# Reading an interface: a minibinder against a tetratricopeptide repeat protein

How can a small protein grip helices on which short, nonpolar alanines sit among aromatic rings and charged side chains? It must cover the greasy surface without crowding it and offer partners to the polar groups. That is the problem posed by this tetratricopeptide repeat protein from Actinomycetes, of which the sequence may be one domain. All structures and binding effects here are inferred by computation, not observed.

Target: MRKRALDLLKGTADRRVKAATWDAYGYAHHQLGQHQQATDCYRQTLELYRHLGERFGEAETLTRLGDSHHAADETAAARDTWQRALAILDDLGHPDAVQVRTTLNTLT

Starting binder, 74 residues: DEELERQFAELIRKTKVDGAGSFDEVAAVYKELMRRAGIDWDDPEDEDQRADVRKFRKAFSEALAELIREEQAA

Backbone model:
Amino acid sequence: MRKRALDLLKGTADRRVKAATWDAYGYAHHQLGQHQQATDCYRQTLELYRHLGERFGEAETLTRLGDSHHAADETAAARDTWQRALAILDDLGHPDAVQVRTTLNTLT
Amino acid sequence: DEELERQFAELIRKTKVDGAGSFDEVAAVYKELMRRAGIDWDDPEDEDQRADVRKFRKAFSEALAELIREEQAA
């Protein structure tokens, strides 16, 4: 495999692969209870989706980041992160907003 | 999907046996399996592909979690 991540990921589709790979690592760490590592991975995913203009991908990632903050007992960060996801989903008219709103309401 | 999870884990392990395990090589495994599934990375508006991408991300994540757990136990 040729060696530099930037050489592999210079196209838009390659950036989507990179974002998806970071997301997969983030979810894997989350499943293992490794919430700091999960958070670090999800921030990489967010950066890529923001540069790509992928609003739904950004919202999905923010939802998962909020889940990781919540699992780490970081309630204020979780609420803030889920609120950001909800704003995007509401603007898109996406039905996933319903679940995120429900999650926020249970936090009070 | 258990079969898809098995395919990801098999290819990632093969990559490690061949002397690599960097982020770039894991990304290359993901790209290759998405390519085999016929996913077009250049068509961001294809709703069927977005659903397939979500399914593949879940399976890939589960394979990675197993491999991370194995590495940390070693």
């Amino acid at each position: 495999m040729r060696k530099r991540a930037l050489d592999l990921l210079k196209g838009t589709a390659d950036r989507r692969v990179k974002a998806a790979t970071w997301d997969a690592y983030g979810y894997a760490h989350h499943q293992l209870g490794q919430h700091q590592q999960a958070t670090d991975c999800y921030r990489q995913t967010l950066e890529l989706y923001r540069h790509l203009g992928e609003r739904f991908g950004e919202a999905e990632t923010l939802t998962r980041l909020g889940d990781s903050h919540h699992a780490a007992d970081e309630t204020a960060a979780a609420r803030d992160t889920w609120q950001r996801a909800l704003a995007i989903l509401d603007d898109l008219g996406h039905p996933d907003a319903v679940q995120v709103r429900t999650t926020l309401n249970t936090l009070t | 999907d258990e079969e898809l999870e098995r395919q990801f884990a098999e290819l990632i392990r093969k990559t490690k046996v061949d002397g690599a395990g960097s982020f770039d090589e894991v990304a290359a495994v993901y790209k290759e399996l998405m390519r085999r599934a016929g996913i077009d990375w250049d068509d961001p508006e294809d709703e069927d592909q977005r659903a397939d991408v979500r399914k593949f991300r879940k399976a890939f994540s589960e394979a990675l979690a197993e491999l991370i757990r194995e590495e940390q136990a070693a």

Each design makes two swaps in the binder and is compared with the template, the best design so far.

## Design 1

Q: Binder Phe23, in helix 2, rests against target Lys18, Thr21, Trp22 and Tyr25. Lys31 forms a salt bridge with target Asp14 and touches Val17. What follows from phenylalanine 23 to glycine with lysine 31 to serine?

A: The design is inferior by the score. Gly23 only grazes target Thr21, and Ser31 only grazes Val17. Losing both a broad aromatic contact and a charge pair probably outweighs a new salt bridge from binder Asp24 to target Lys18.

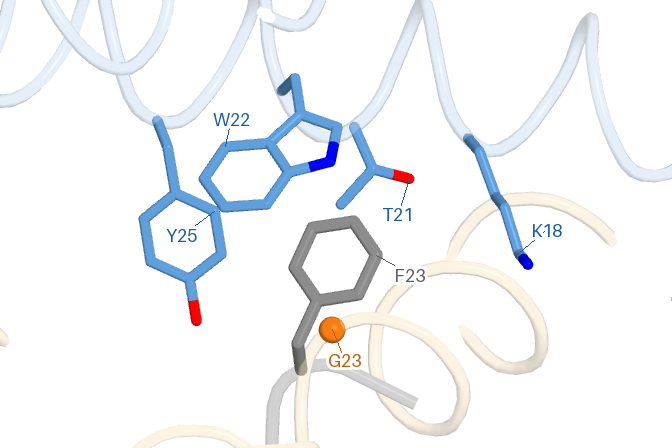
Phenylalanine 23 to glycine beside target Lys18, Thr21, Trp22 and Tyr25, with the old side chain gray, the new one orange and target residues blue. The close-ups each come from a single predicted structure, whose polar contacts are dashed; the text follows the consensus of the predictions, so the two can differ.

## Design 2

Q: Binder Glu25 has no steady target contact, and Arg50, in helix 3, brushes target Phe56. What about glutamate 25 to glutamine with arginine 50 to leucine?

A: The pair is predicted to be neutral, so the template stays. Gln25 finds no partner. Leu50 settles against target Phe56, a sensible nonpolar match that is perhaps too peripheral to matter.

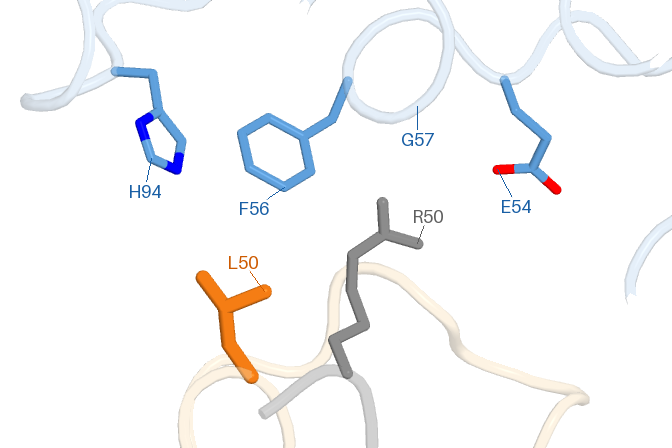
Arginine 50 to leucine near target Glu54, Phe56, Gly57 and His94.

## Design 3

Q: Binder Phe23 lies on target Trp22 and its neighbors, while Ile68, in helix 3, meets Tyr25, His29 and Leu32. How does phenylalanine 23 to tyrosine with isoleucine 68 to serine fare?

A: It is far inferior by the score, and no reliable binding arrangement emerges. Both swaps bring hydroxyls into nonpolar contacts, and serine also removes bulk. Either could be responsible.

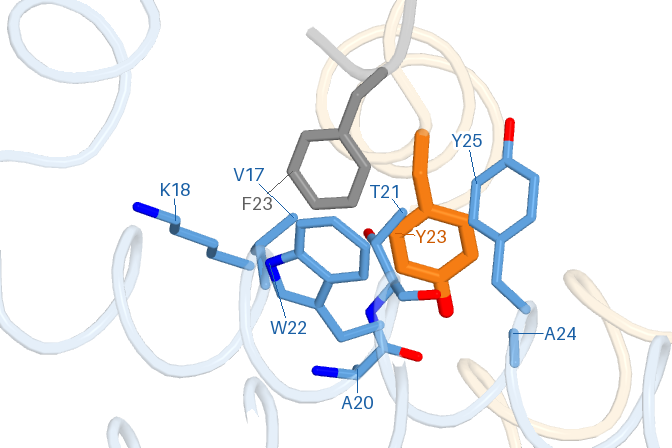
Phenylalanine 23 to tyrosine, overlaid on the template's pose, with target Lys18, Thr21, Trp22 and Tyr25 among the residues drawn.

## Design 4

Q: In helix 3, binder Lys55 has no steady target partner and Ala65 touches target Ala28. What comes of lysine 55 to arginine with alanine 65 to threonine?

A: The pair is predicted to be beneficial, and this design becomes the template. Arg55 remains unengaged, while Thr65 keeps the Ala28 contact. Binder Glu62 now lies against and hydrogen-bonds to target Tyr27, and Arg69 reaches target Leu32, although Ile68 leaves target His29. Helix 3 may seat better, but neither swap can be credited alone.

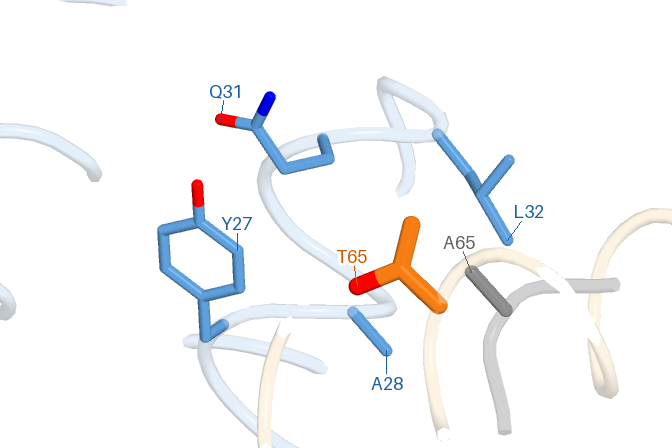
Alanine 65 to threonine beside target Tyr27, Ala28, Gln31 and Leu32.

## Design 5

Q: Binder Glu62 hydrogen-bonds to target Tyr27, and Leu64 covers target Ala24 and Tyr25. What is the effect of glutamate 62 to glutamine with leucine 64 to serine?

A: The predicted effect is strongly deleterious, leaving no dependable pose. Glutamine can still form hydrogen bonds, so the likelier cause is small, polar serine uncovering the nonpolar patch.

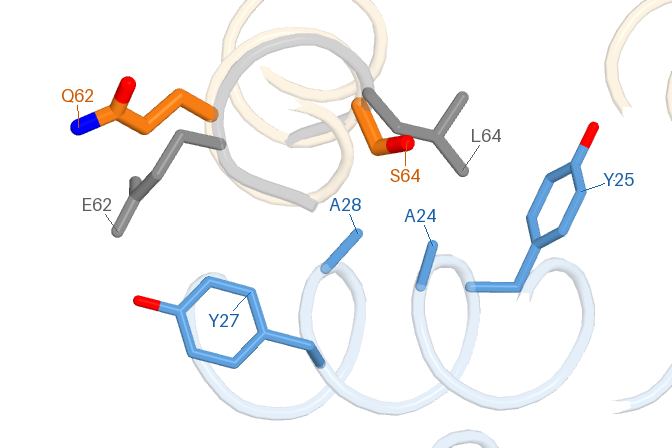
Leucine 64 to serine and glutamate 62 to glutamine, overlaid on the template's pose, near target Ala24, Tyr25, Tyr27 and Ala28.

## Design 6

Q: Binder Phe23 spans target Lys18, Thr21, Trp22 and Tyr25, and Phe60, in helix 3, covers Thr21 and Ala24. How does phenylalanine 23 to leucine with phenylalanine 60 to arginine compare?

A: By the score, it is inferior. Leu23 misses target Lys18, and Arg60 keeps only Ala24. The binder shifts, and its Arg57 loses a salt bridge to target Asp23. The flat rings probably fit this surface better than a branched or charged chain.

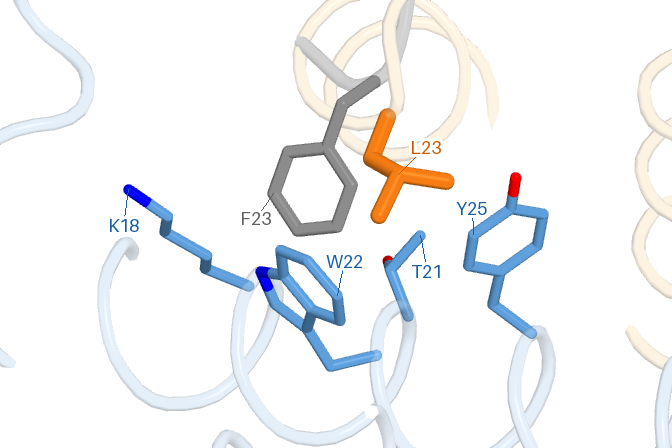
Phenylalanine 23 to leucine beside target Lys18, Thr21, Trp22 and Tyr25.

## Design 7

Q: Binder Tyr30, in helix 2, sits on target Ala20, and Glu62 engages target Tyr27. What happens with tyrosine 30 to valine and glutamate 62 to leucine?

A: This design is far inferior by the score. Val30 touches target Val17 instead of Ala20, and Leu62 has no steady contact. Valine probably lacks the ring's reach, and leucine's side chain cannot hydrogen-bond.

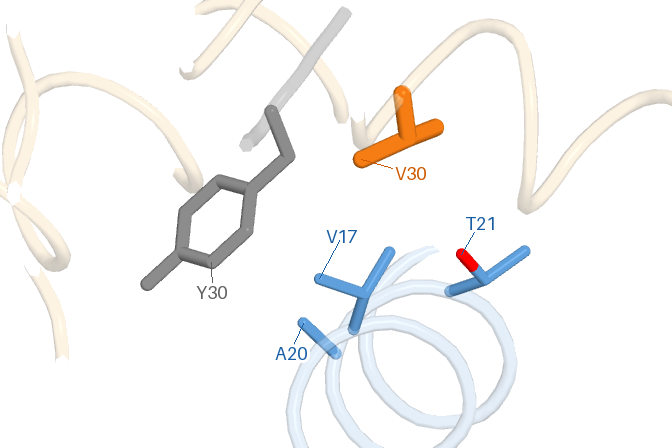
Tyrosine 30 to valine near target Val17, Ala20 and Thr21.

## Design 8

Q: Binder Lys31 pairs with target Asp14 and touches Val17, while Phe60 covers target Thr21 and Ala24. What results from lysine 31 to tryptophan with phenylalanine 60 to asparagine?

A: The swaps are predicted to be strongly deleterious. Trp31 keeps Val17 but cannot form the salt bridge, Asn60 disengages, and binder Glu62 leaves target Tyr27. New contacts elsewhere apparently cannot replace the lost charge pair and nonpolar cover.

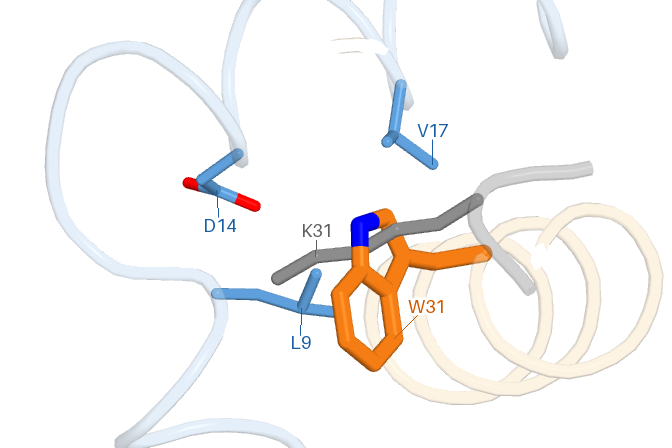
Lysine 31 to tryptophan near target Leu9, Asp14 and Val17.

## Design 9

Q: Binder Phe23 and Leu64 both touch target Tyr25, with Phe23 also on Trp22 and Leu64 on Ala24. How does phenylalanine 23 to alanine with leucine 64 to phenylalanine fare?

A: It is far inferior by the score, with no trustworthy placement of the binder. Alanine removes a broad contact, yet glycine here still allowed a pose in design 1. That suggests crowding by Phe64 contributes.

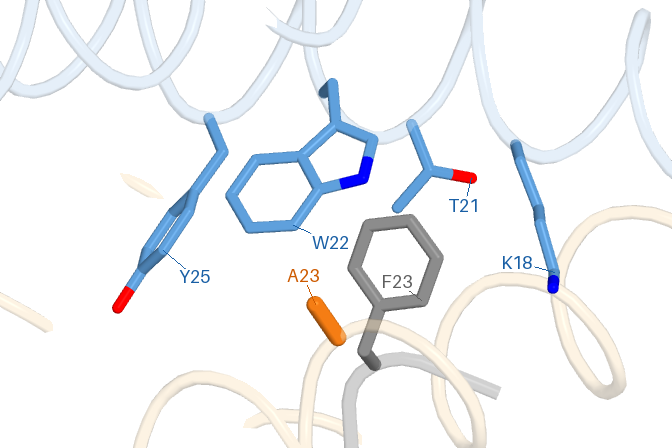
Phenylalanine 23 to alanine beside target Lys18, Thr21, Trp22 and Tyr25.

## Design 10

Q: Binder Ala27, in helix 2, touches target Thr21, and Ser61, in helix 3, touches Ala24 and Tyr27. What about alanine 27 to tyrosine with serine 61 to phenylalanine?

A: A strongly deleterious effect is predicted, and no convincing complex forms. Large rings where small residues sat probably hold the helices away from the target.

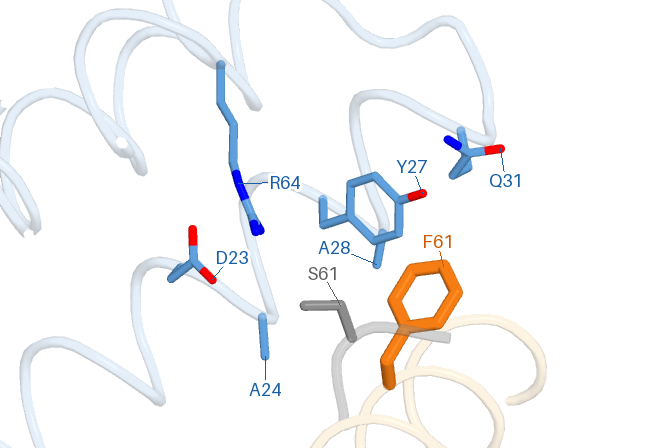
Serine 61 to phenylalanine near target Asp23, Ala24, Tyr27, Ala28, Gln31 and Arg64.

## Design 11

Q: Binder Arg57, in helix 3, forms salt bridges with target Asp23 and Glu60, and binder Phe60 covers target Thr21 and Ala24. What follows from arginine 57 to lysine with phenylalanine 60 to asparagine?

A: The result is inferior by the score. Lys57 keeps target Asp23 and touches Ala20 but loses Glu60. Asn60 again makes no steady contact, so the missing ring is a plausible cause. The milder loss than in design 8 hints that the swap at position 31 added harm there.

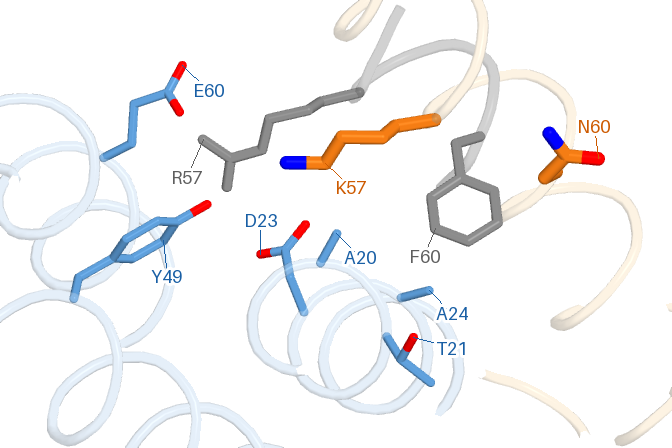
Arginine 57 to lysine and phenylalanine 60 to asparagine near target Ala20, Thr21, Asp23, Ala24, Tyr49 and Glu60.

## Design 12

Q: Binder Ala27 meets target Thr21, and Ser61 meets target Ala24 and Tyr27. How does alanine 27 to phenylalanine with serine 61 to glycine compare?

A: The combination is predicted to be deleterious. Phe27 leaves Thr21 for target Asp14, Val17 and Lys18, while Gly61 only skims the surface. Binder Phe60 also loses Thr21, so the added ring may disturb the close fit.

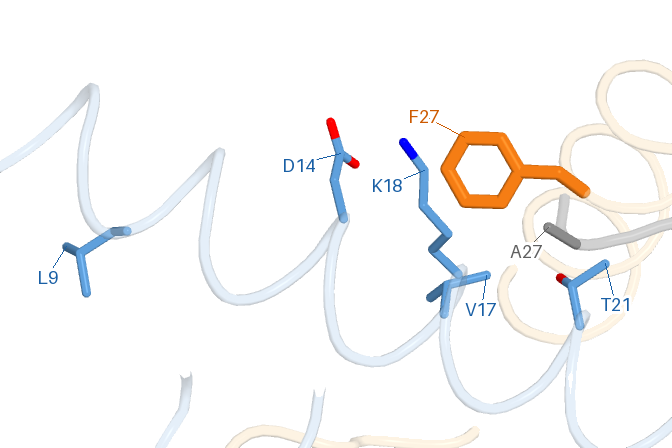
Alanine 27 to phenylalanine near target Leu9, Asp14, Val17, Lys18 and Thr21.

## Design 13

Q: Binder Ala20 and Trp41 both lie in loops. Ala20 has no steady target contact, and Trp41 leans on target Arg16. What comes of alanine 20 to valine with tryptophan 41 to threonine?

A: This design is superior by the score and becomes the template. Val20 stays unengaged, and Thr41 barely reaches target Arg16 and Val17. Binder Asp42 trades its salt bridge with Arg16 for a backbone hydrogen bond and approaches the like-charged target Asp14. Binder Arg57 loses target Glu60. These contacts do not explain the gain.

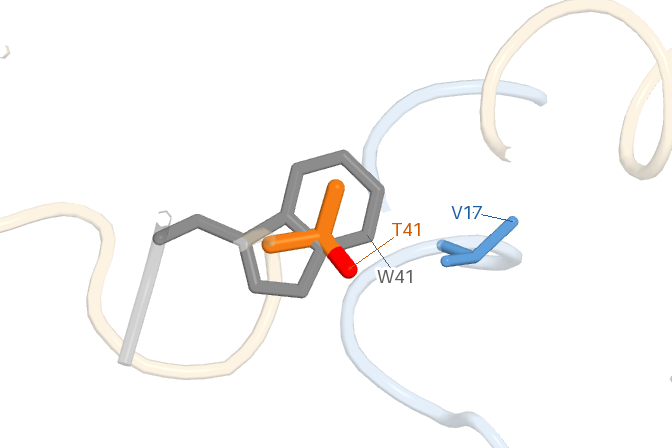
Tryptophan 41 to threonine near target Val17, with the earlier binder overlaid on the new pose.

## Design 14

Q: Binder Tyr30 now touches target Val17 and Ala20, and Ser61 touches target Ala24 and Tyr27. What is the effect of tyrosine 30 to phenylalanine with serine 61 to glycine?

A: The swaps are predicted to be neutral and are not kept. Phe30 retains Ala20, Gly61 makes only glancing contact, and binder Arg57 regains target Glu60. Both hydroxyls seem dispensable, which points to Phe27 as the likelier problem in design 12.

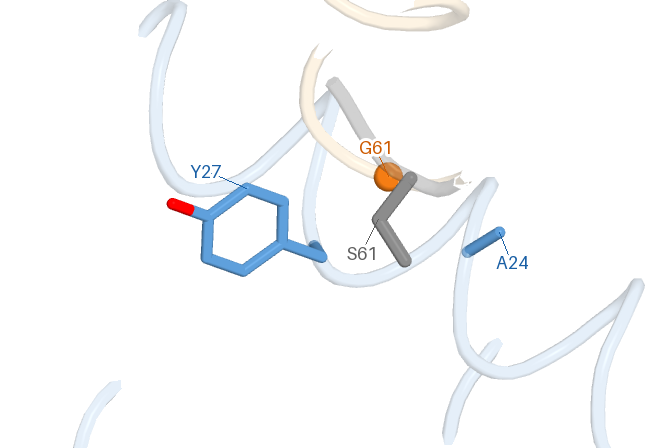
Serine 61 to glycine beside target Ala24 and Tyr27.

## Design 15

Q: In this template, binder Glu25, in helix 2, forms a salt bridge with target Arg2, and Ala27 touches target Thr21. What happens with glutamate 25 to glycine and alanine 27 to phenylalanine?

A: The design is inferior by the score. Gly25 loses Arg2, and Phe27 again exchanges Thr21 for target Asp14, Val17 and Lys18. Bulk at position 27 remains suspect, though glycine may also loosen the helix.

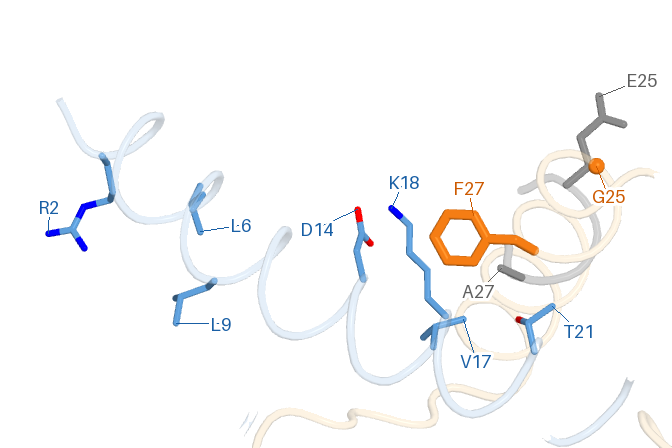
Alanine 27 to phenylalanine and glutamate 25 to glycine, with target Arg2, Asp14, Val17, Lys18 and Thr21 among the residues drawn.

## Design 16

Q: Binder Ser22, in a loop, brushes target Tyr25, and Leu64 covers target Ala24 and Tyr25. How does serine 22 to proline with leucine 64 to glutamate fare?

A: The pair is predicted to be strongly deleterious, and the binder finds no credible pose. Burying a carboxylate against a nonpolar patch is probably costly, although proline could also distort the loop.

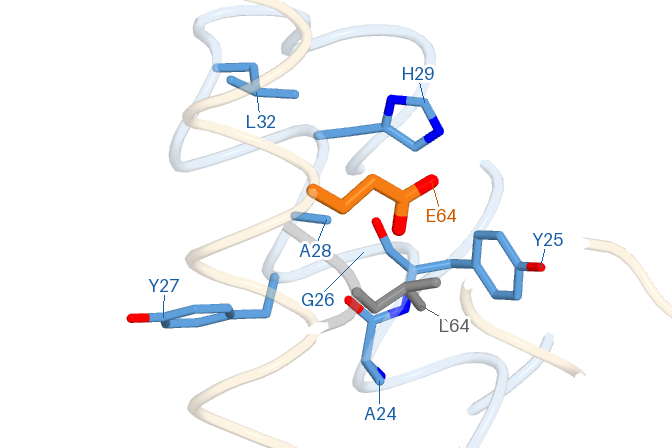
Leucine 64 to glutamate, overlaid on the template's pose, with target Ala24, Tyr25, Ala28 and Leu32 among the residues drawn.

## What this target asks of a binder

Design 13 is the best overall, far superior to the start by the score. It carries alanine 20 to valine, tryptophan 41 to threonine, lysine 55 to arginine and alanine 65 to threonine.

Final binder: DEELERQFAELIRKTKVDGVGSFDEVAAVYKELMRRAGIDTDDPEDEDQRADVRRFRKAFSEALTELIREEQAA

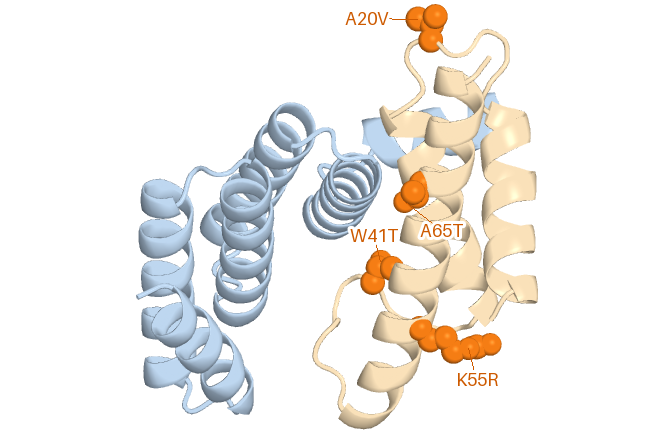
The final complex, with the target pale blue, the binder pale orange and side chains that differ from the start as orange spheres.

Because swaps come in pairs, each position's role is inferred. The predictions favor nonpolar cover over target Thr21, Trp22, Ala24 and Tyr25, supplied by binder Phe23, Phe60 and Leu64, with Ile68 extending to target Leu32. Every design replacing Leu64, whether with a small, aromatic or charged residue, loses its reliable pose. The predictions also favor an aromatic ring at binder position 30, small residues at 27 and 61, and modest bulk such as threonine at 65.

Around this core, the favored designs pair binder Lys31 with target Asp14, binder Arg57 with target Asp23, and binder Glu62 with target Tyr27. The predictions argue against polar or charged groups in the nonpolar core, against shrinking its rings, and against large side chains where the helices approach closely.